# Redesigning a nanobody against a MarR family regulator

The target was a MarR family transcriptional regulator from Neptuniibacter.

Target sequence: MDQRLFFLLNMARHKVFHSVDAEAESRLGIPVTQVAALLFVAKQSGCLQKELGHALGLNKPAVSGLVGRMEKAGLIRKQQSAADGRGCNLFLDAKGEEVLPKIPTLLDELNSRLSEGFGQSELEVICRFLNTTISRF

Starting nanobody, numbered sequentially along the chain: QVQLVESGGGLVQVGGSLRLSCVVSGSVSGDLTYGWYRQAPGKRREMVADIIFGDLIIYAGSVKGRFTISRDNAKKTSYLQMNNVKPEDTGVYYCRLMWPPRYWGQGTQVTVSS

Structure prediction before any mutation:
Amino acid sequence: MDQRLFFLLNMARHKVFHSVDAEAESRLGIPVTQVAALLFVAKQSGCLQKELGHALGLNKPAVSGLVGRMEKAGLIRKQQSAADGRGCNLFLDAKGEEVLPKIPTLLDELNSRLSEGFGQSELEVICRFLNTTISRF
Amino acid sequence: QVQLVESGGGLVQVGGSLRLSCVVSGSVSGDLTYGWYRQAPGKRREMVADIIFGDLIIYAGSVKGRFTISRDNAKKTSYLQMNNVKPEDTGVYYCRLMWPPRYWGQGTQVTVSS
Repeated sequence: MDQRLFFLLNMARHKVFHSVDAEAESRLGIPVTQVAALLFVAKQSGCLQKELGHALGLNKPAVSGLVGRMEKAGLIRKQQSAADGRGCNLFLDAKGEEVLPKIPTLLDELNSRLSEGFGQSELEVICRFLNTTISRF
Repeated sequence: QVQLVESGGGLVQVGGSLRLSCVVSGSVSGDLTYGWYRQAPGKRREMVADIIFGDLIIYAGSVKGRFTISRDNAKKTSYLQMNNVKPEDTGVYYCRLMWPPRYWGQGTQVTVSS
């Protein structure tokens, strides 16, 4: 593997994302994109579909498809916006309320896998590198 | 250099209330994100309440509506208010900080008696 940090970072992100999606499907029965949507709706109860799309970086057809699939699965429900009249407000539905509490444990287990084999001081250096990179670009 | 110390555990009657505290010491900055976990005898440690993304509070289904997590950033302290406790709430309660995941407290015992 090329040891330049840019290439390592790109490959690491690709491998981690692939693994996270597989874990979300196995453990929660939903793909990682639906996990992200569920968390946003939980945080911003009553949000508009367009706000969800913006938060996830999805265009209008993509977020509409996502919301439709999640509604059909019972994860979220749509409610006609009384104030806007054009949009729908999104809320957790019964299945979403069921899945949401399982997410923190999943995140913790994945983070444990990422940190395995590294000591405390090493993890602090890694976190500093990643945060500095986020800040710098 | 970071330590978490839980307190406030003890014996509580079914239906009663108890308030757990977690005091953080050491070099940490900003608004801290806390989690509370518990472990009953012979069982795996389970999430009770967790804060993710800095401000989203998630409760286990078994405690939602009965337990409330809160924090006082000035005191570097998290609280877990346990109301209407049930026998299944018996266990050792642990406080944690979000990342690095190695910041756990030593635990405080809660025993619910009928």

All structures and binding outcomes described here were computed, and none was measured.

## Step 1: G54D/R96K

G54D/R96K increased predicted affinity and became the running best. In CDR3, lysine kept the salt bridge that arginine had made with target D108, while CDR2 position 54 had no consistent contact before or after. Binder W99 even lost its packing against target C127, so the contacts did not explain the gain.

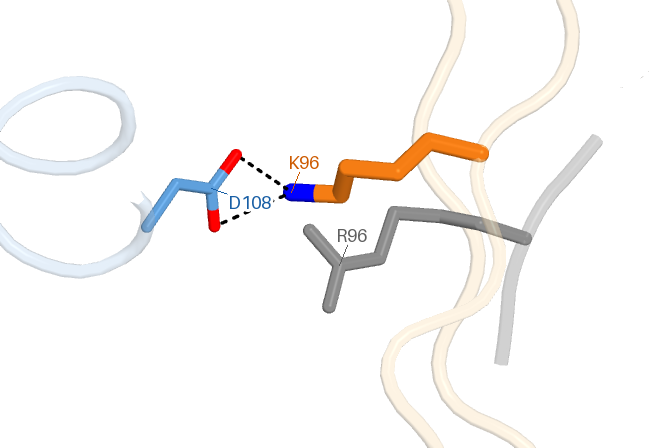
R96K beside target D108, with the old side chain gray, the new one orange and the target's residues blue. The close-ups each come from a single predicted structure, whose polar contacts are dashed; only those that persist from model to model count as bonds in the text.

## Step 2: K96R/M98R/P100F

The CDR3 variant K96R/M98R/P100F was predicted to bind worse and was discarded. Position 96 kept its salt bridge, but R98 lost methionine's faint contact with target D108 and N111. F100 rested against target L123 and C127 as proline had, without the backbone hydrogen bond to target Q120. No single substitution could be blamed.

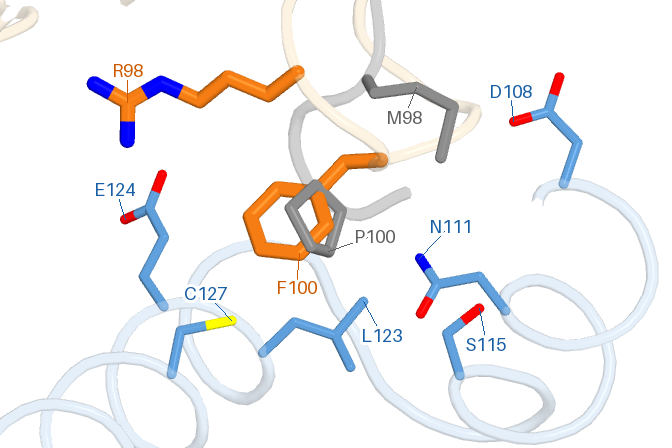
P100F and M98R with target D108, N111, L123 and C127.

## Step 3: I58L/W99Y/P101A

I58L/W99Y/P101A left predicted affinity about the same, and the running best stood. In CDR2, leucine covered target L100 and P104 just as isoleucine had. In CDR3, Y99 settled against target E124 and binder P100 gained a backbone hydrogen bond to target N111, but A101 only grazed target L123, where proline had packed. Gains and losses may have cancelled.

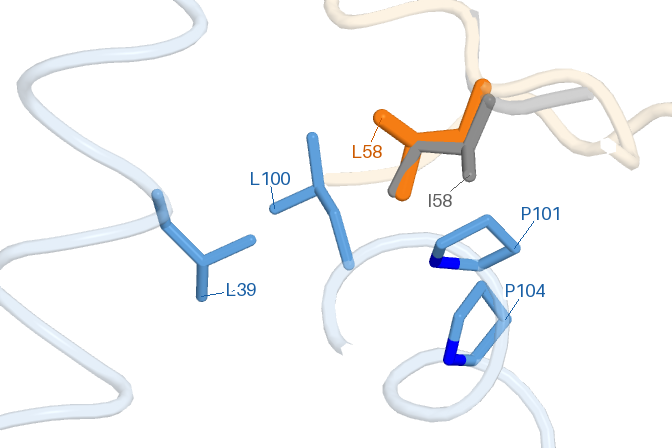
I58L among target L39, L100, P101 and P104.

## Step 4: G30S/D54G/K96R

Predicted affinity decreased with G30S/D54G/K96R, which was not kept. Neither CDR1 position 30 nor position 54 engaged the target steadily, and R96 kept the salt bridge to target D108 while adding packing. The contacts offered no reason for the loss, but the result agreed with step 1 in favoring binder D54 and K96 as a pair.

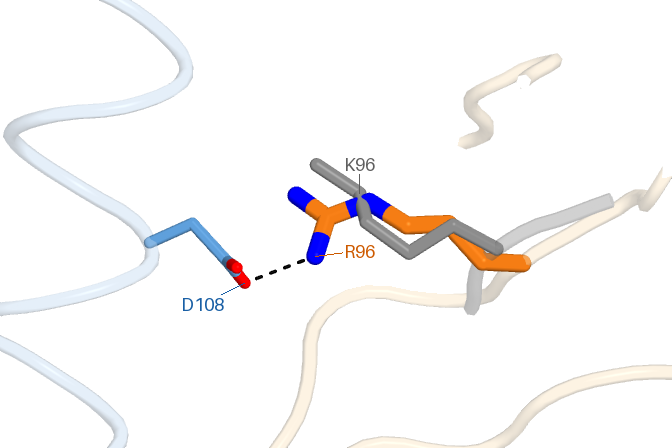
K96R next to target D108.

## Step 5: K96R/M98L/P100S

K96R/M98L/P100S was expected to be a much weaker binder and was dropped. The salt bridge at position 96 persisted, and position 98 remained marginal. The clearest change was at binder position 100, where serine lost proline's packing against target L123 and C127 and its backbone hydrogen bond to target Q120. A small polar residue probably suited this hydrophobic patch poorly, though the other substitutions may have contributed.

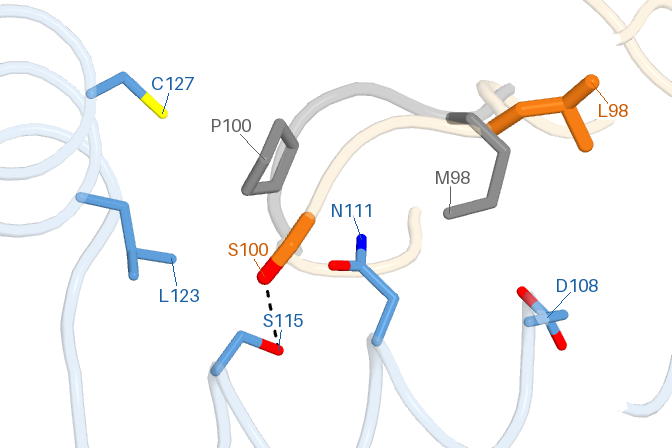
P100S and M98L with target D108, N111, L123 and C127.

## Step 6: W99Y/P100F/P101R

W99Y/P100F/P101R was predicted to bind better and became the running best. F100 lay across target L123, E124 and C127, and its backbone hydrogen bond went to target N111 where proline's had gone to Q120. R101 preserved the packing against target L123, while Y99 only brushed target Q120. Elsewhere, binder M98 and R102 closed in on target D108, and binder F53 gained a backbone hydrogen bond to target K43. P100F had also been part of step 2, so a losing combination need not condemn each of its members.

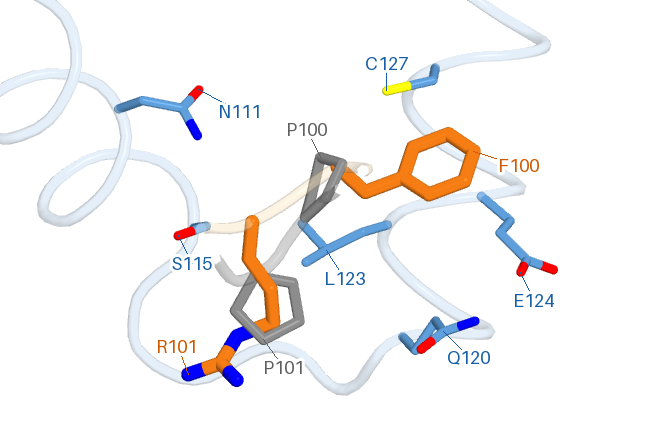
P100F and P101R with target N111, Q120, L123, E124 and C127.

## Step 7: I52M

The single CDR2 substitution I52M increased predicted affinity and was carried forward. Isoleucine had only skimmed target L39, P104 and L107, whereas methionine packed against target P104, perhaps because its longer, unbranched chain reached further. In the binder's framework, M47 also met target P104 and Y37 gained a hydrogen bond to target T105. Binder D54 now leaned on target K43, which lost its bonds to binder F53 and D55. Binder Y103 lost its hydrogen bond to target Q120.

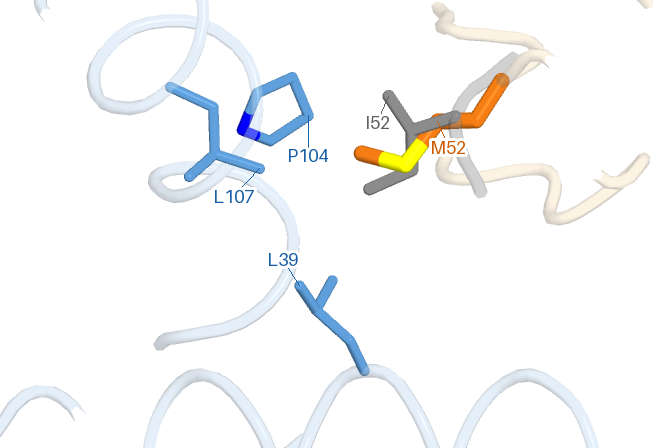
I52M with target L39, P104 and L107.

## Step 8: L56E/I58A/F100L

L56E/I58A/F100L was predicted to bind far worse and was rejected. The complex could not be modelled reliably, leaving only the old contacts as clues. Binder L56 had covered target L39, A42 and K43; I58, target L100, P101 and P104; and F100, the patch around target L123. Introducing a charge at the first site while shrinking the other side chains plausibly removed too much hydrophobic contact.

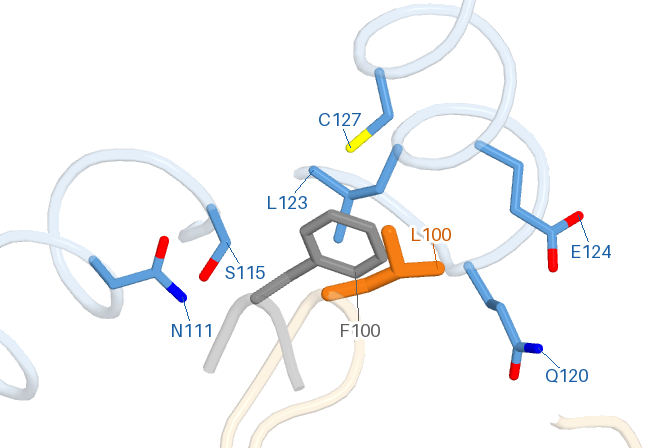
F100L with target N111, S115, L123, E124 and C127.

## Step 9: D54E/Y99R

With D54E/Y99R, predicted affinity decreased, so the running best stayed. D54 had by now engaged target K43 through packing, a salt bridge and a backbone hydrogen bond. Glutamate scarcely met that lysine despite its identical charge, suggesting that length mattered. R99 also gave up tyrosine's packing against target Q120 and hydrogen bond to target E124. Either substitution could have caused the decline.

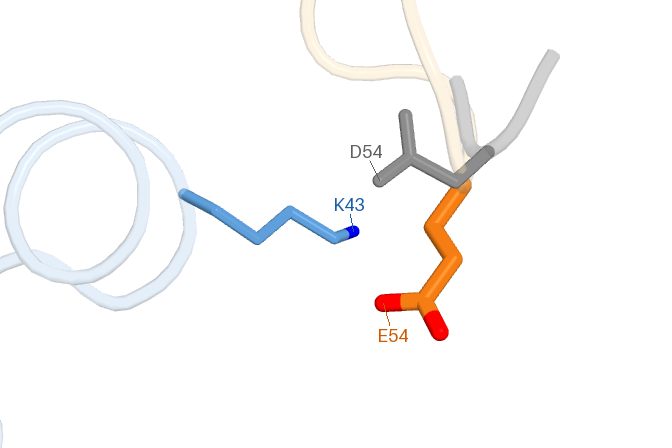
D54E beside target K43.

## Step 10: S27T/R102Y/Y103V

A weaker binder was expected from S27T/R102Y/Y103V, and it was set aside. T27 kept the backbone hydrogen bond to target Q120, while V103 lost only a glancing contact with that residue. Y102 stayed against target D108 and kept the backbone hydrogen bond to target S112, but its neutral ring could only pack against target E109, arginine's salt bridge partner. Losing a positive charge beside this acidic surface was a plausible cause.

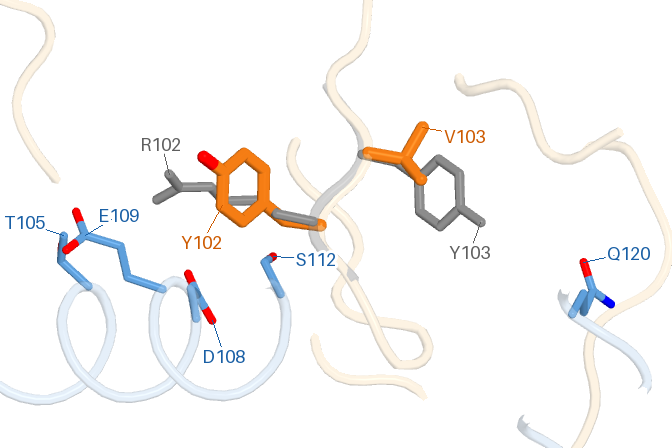
R102Y and Y103V with target D108, E109, S112 and Q120.

## Step 11: S27P

S27P made no appreciable difference to predicted affinity and was not adopted. This CDR1 position kept its backbone hydrogen bond to target Q120 with serine, threonine or proline, suggesting that the side chain mattered little.

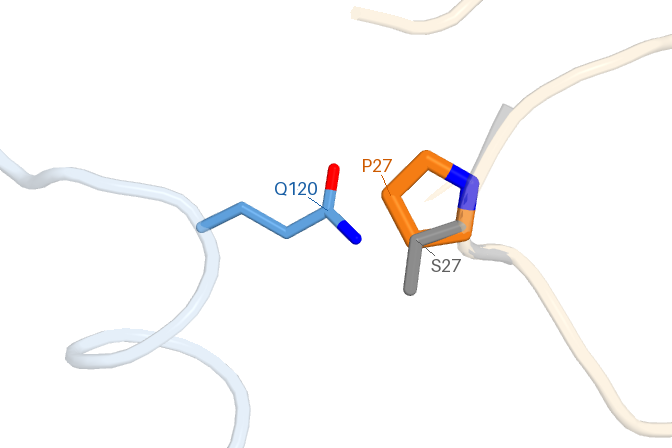
S27P near target Q120.

## Step 12: F100P

The reversion F100P was predicted to bind worse, so phenylalanine stayed. Proline kept the backbone hydrogen bond to target N111 and packed against target Q120 and L123, but lost the bond to target S115 and the packing against target E124 and C127. Binder M47 and M52 also slipped off target P104. This step isolated the benefit of phenylalanine, whose broad ring probably covered the helical surface more fully.

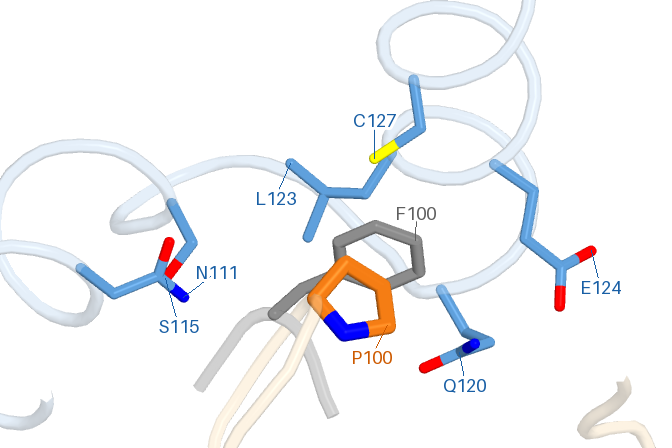
F100P with target N111, S115, Q120, L123, E124 and C127.

## Step 13: Y59F

Y59F was expected to bind about as well as the running best, which was retained. Either ring lay at the edge of the CDR2 interface, hardly reaching target P101, so the hydroxyl seemed dispensable. Binder M47 lost its packing against target P104 at no evident cost.

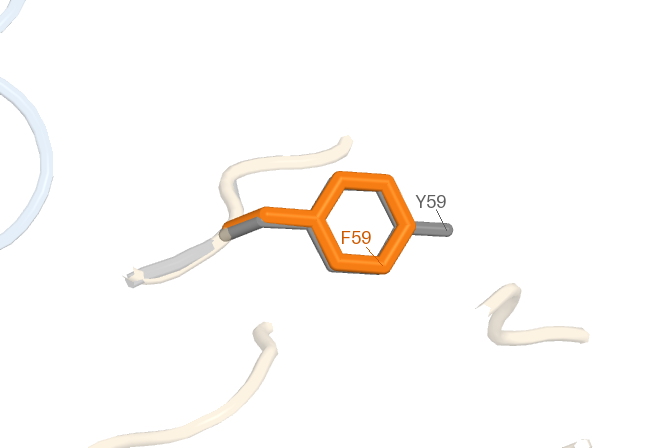
Y59F, with no target residue close enough to be drawn.

## Step 14: R101N/Y103F

Predicted affinity held roughly level with R101N/Y103F, and the running best was unchanged. Binder R101 had rested on target S112 and hydrogen-bonded to the backbone of target S115 and F118, whereas asparagine made only light contacts. F103 lost tyrosine's slight contact with target Q120. The contacts did not explain this tolerance; arginine's bonds may have added little overall.

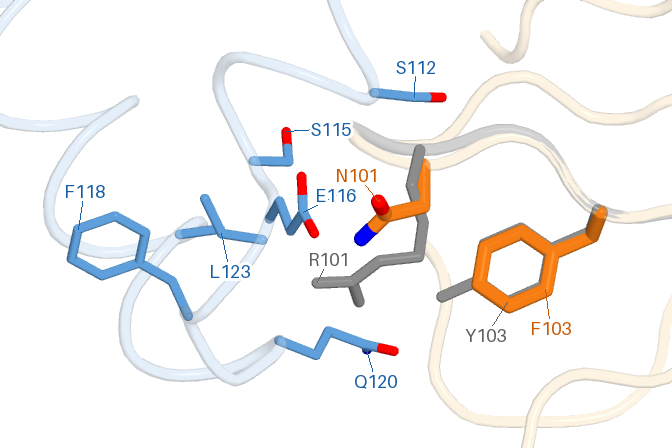
R101N and Y103F with target S112, S115, F118 and Q120.

## Step 15: D50E/D54A/I58V

D50E/D54A/I58V, all in CDR2, sharply decreased predicted affinity and was discarded. A54 kept the backbone hydrogen bond to target K43 but lost the salt bridge and packing. E50, like aspartate, sat on target P104 near the like charge of target D108. V58 retained isoleucine's partners, yet binder M47 and M52 no longer packed against target P104. The missing charge pair and a looser hydrophobic fit may both have contributed.

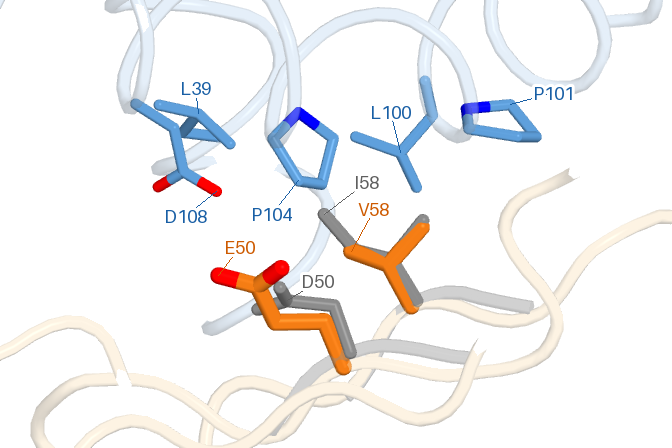
I58V and D50E with target L100, P101, P104 and D108.

## Step 16: M98L/F100S/R101P

M98L/F100S/R101P was predicted to bind much worse and was not kept. S100 retained none of phenylalanine's contacts, L98 lost methionine's packing against target D108 and N111, and binder P101 traded arginine's hydrogen bonds for packing against target L123. Binder Y99 gained contacts with target L107 and D108, hinting that the loop had shifted. As in step 5, serine at position 100 accompanied a large loss, but both variants also carried M98L.

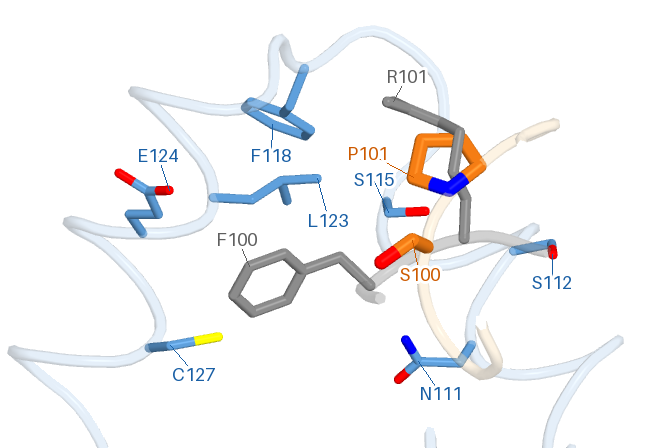
F100S and R101P with target N111, S112, S115, L123 and C127.

## The final design

The best design overall came from step 7 and carried I52M/G54D/R96K/W99Y/P100F/P101R. It was predicted to bind far better than the starting nanobody, with a confidently modelled interface.

Final sequence: QVQLVESGGGLVQVGGSLRLSCVVSGSVSGDLTYGWYRQAPGKRREMVADIMFDDLIIYAGSVKGRFTISRDNAKKTSYLQMNNVKPEDTGVYYCKLMYFRRYWGQGTQVTVSS

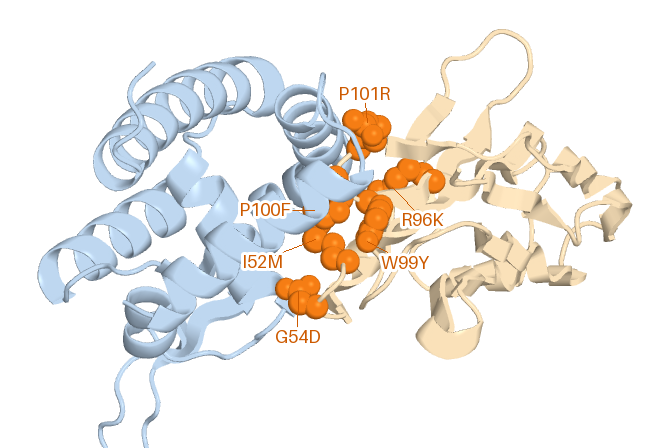
The final complex, with the target pale blue, the binder pale orange and the side chains that differ from the start as orange spheres.

## What this target wants from a binder

The predictions favored hydrophobic coverage of the target's helices. The firmest evidence, from single substitutions, supported binder M52 over isoleucine against target P104, and binder F100 over proline against target L123, E124 and C127. Binder L56 and I58 extended this coverage to target L39, A42, L100 and P101.

The predictions also favored complementary charges: binder D54 opposite target K43, K96 opposite target D108, and R102 opposite target E109. These preferences, like those for binder M98 and Y99, rested on combined substitutions and were less certain. Binder positions 27, 59, 101 and 103 tolerated some variation.

The changes to avoid were those in the combinations with the largest predicted losses: shrinking binder F100, or placing serine there alongside M98L, and trimming I58 while either charging L56 or changing both D50 and D54.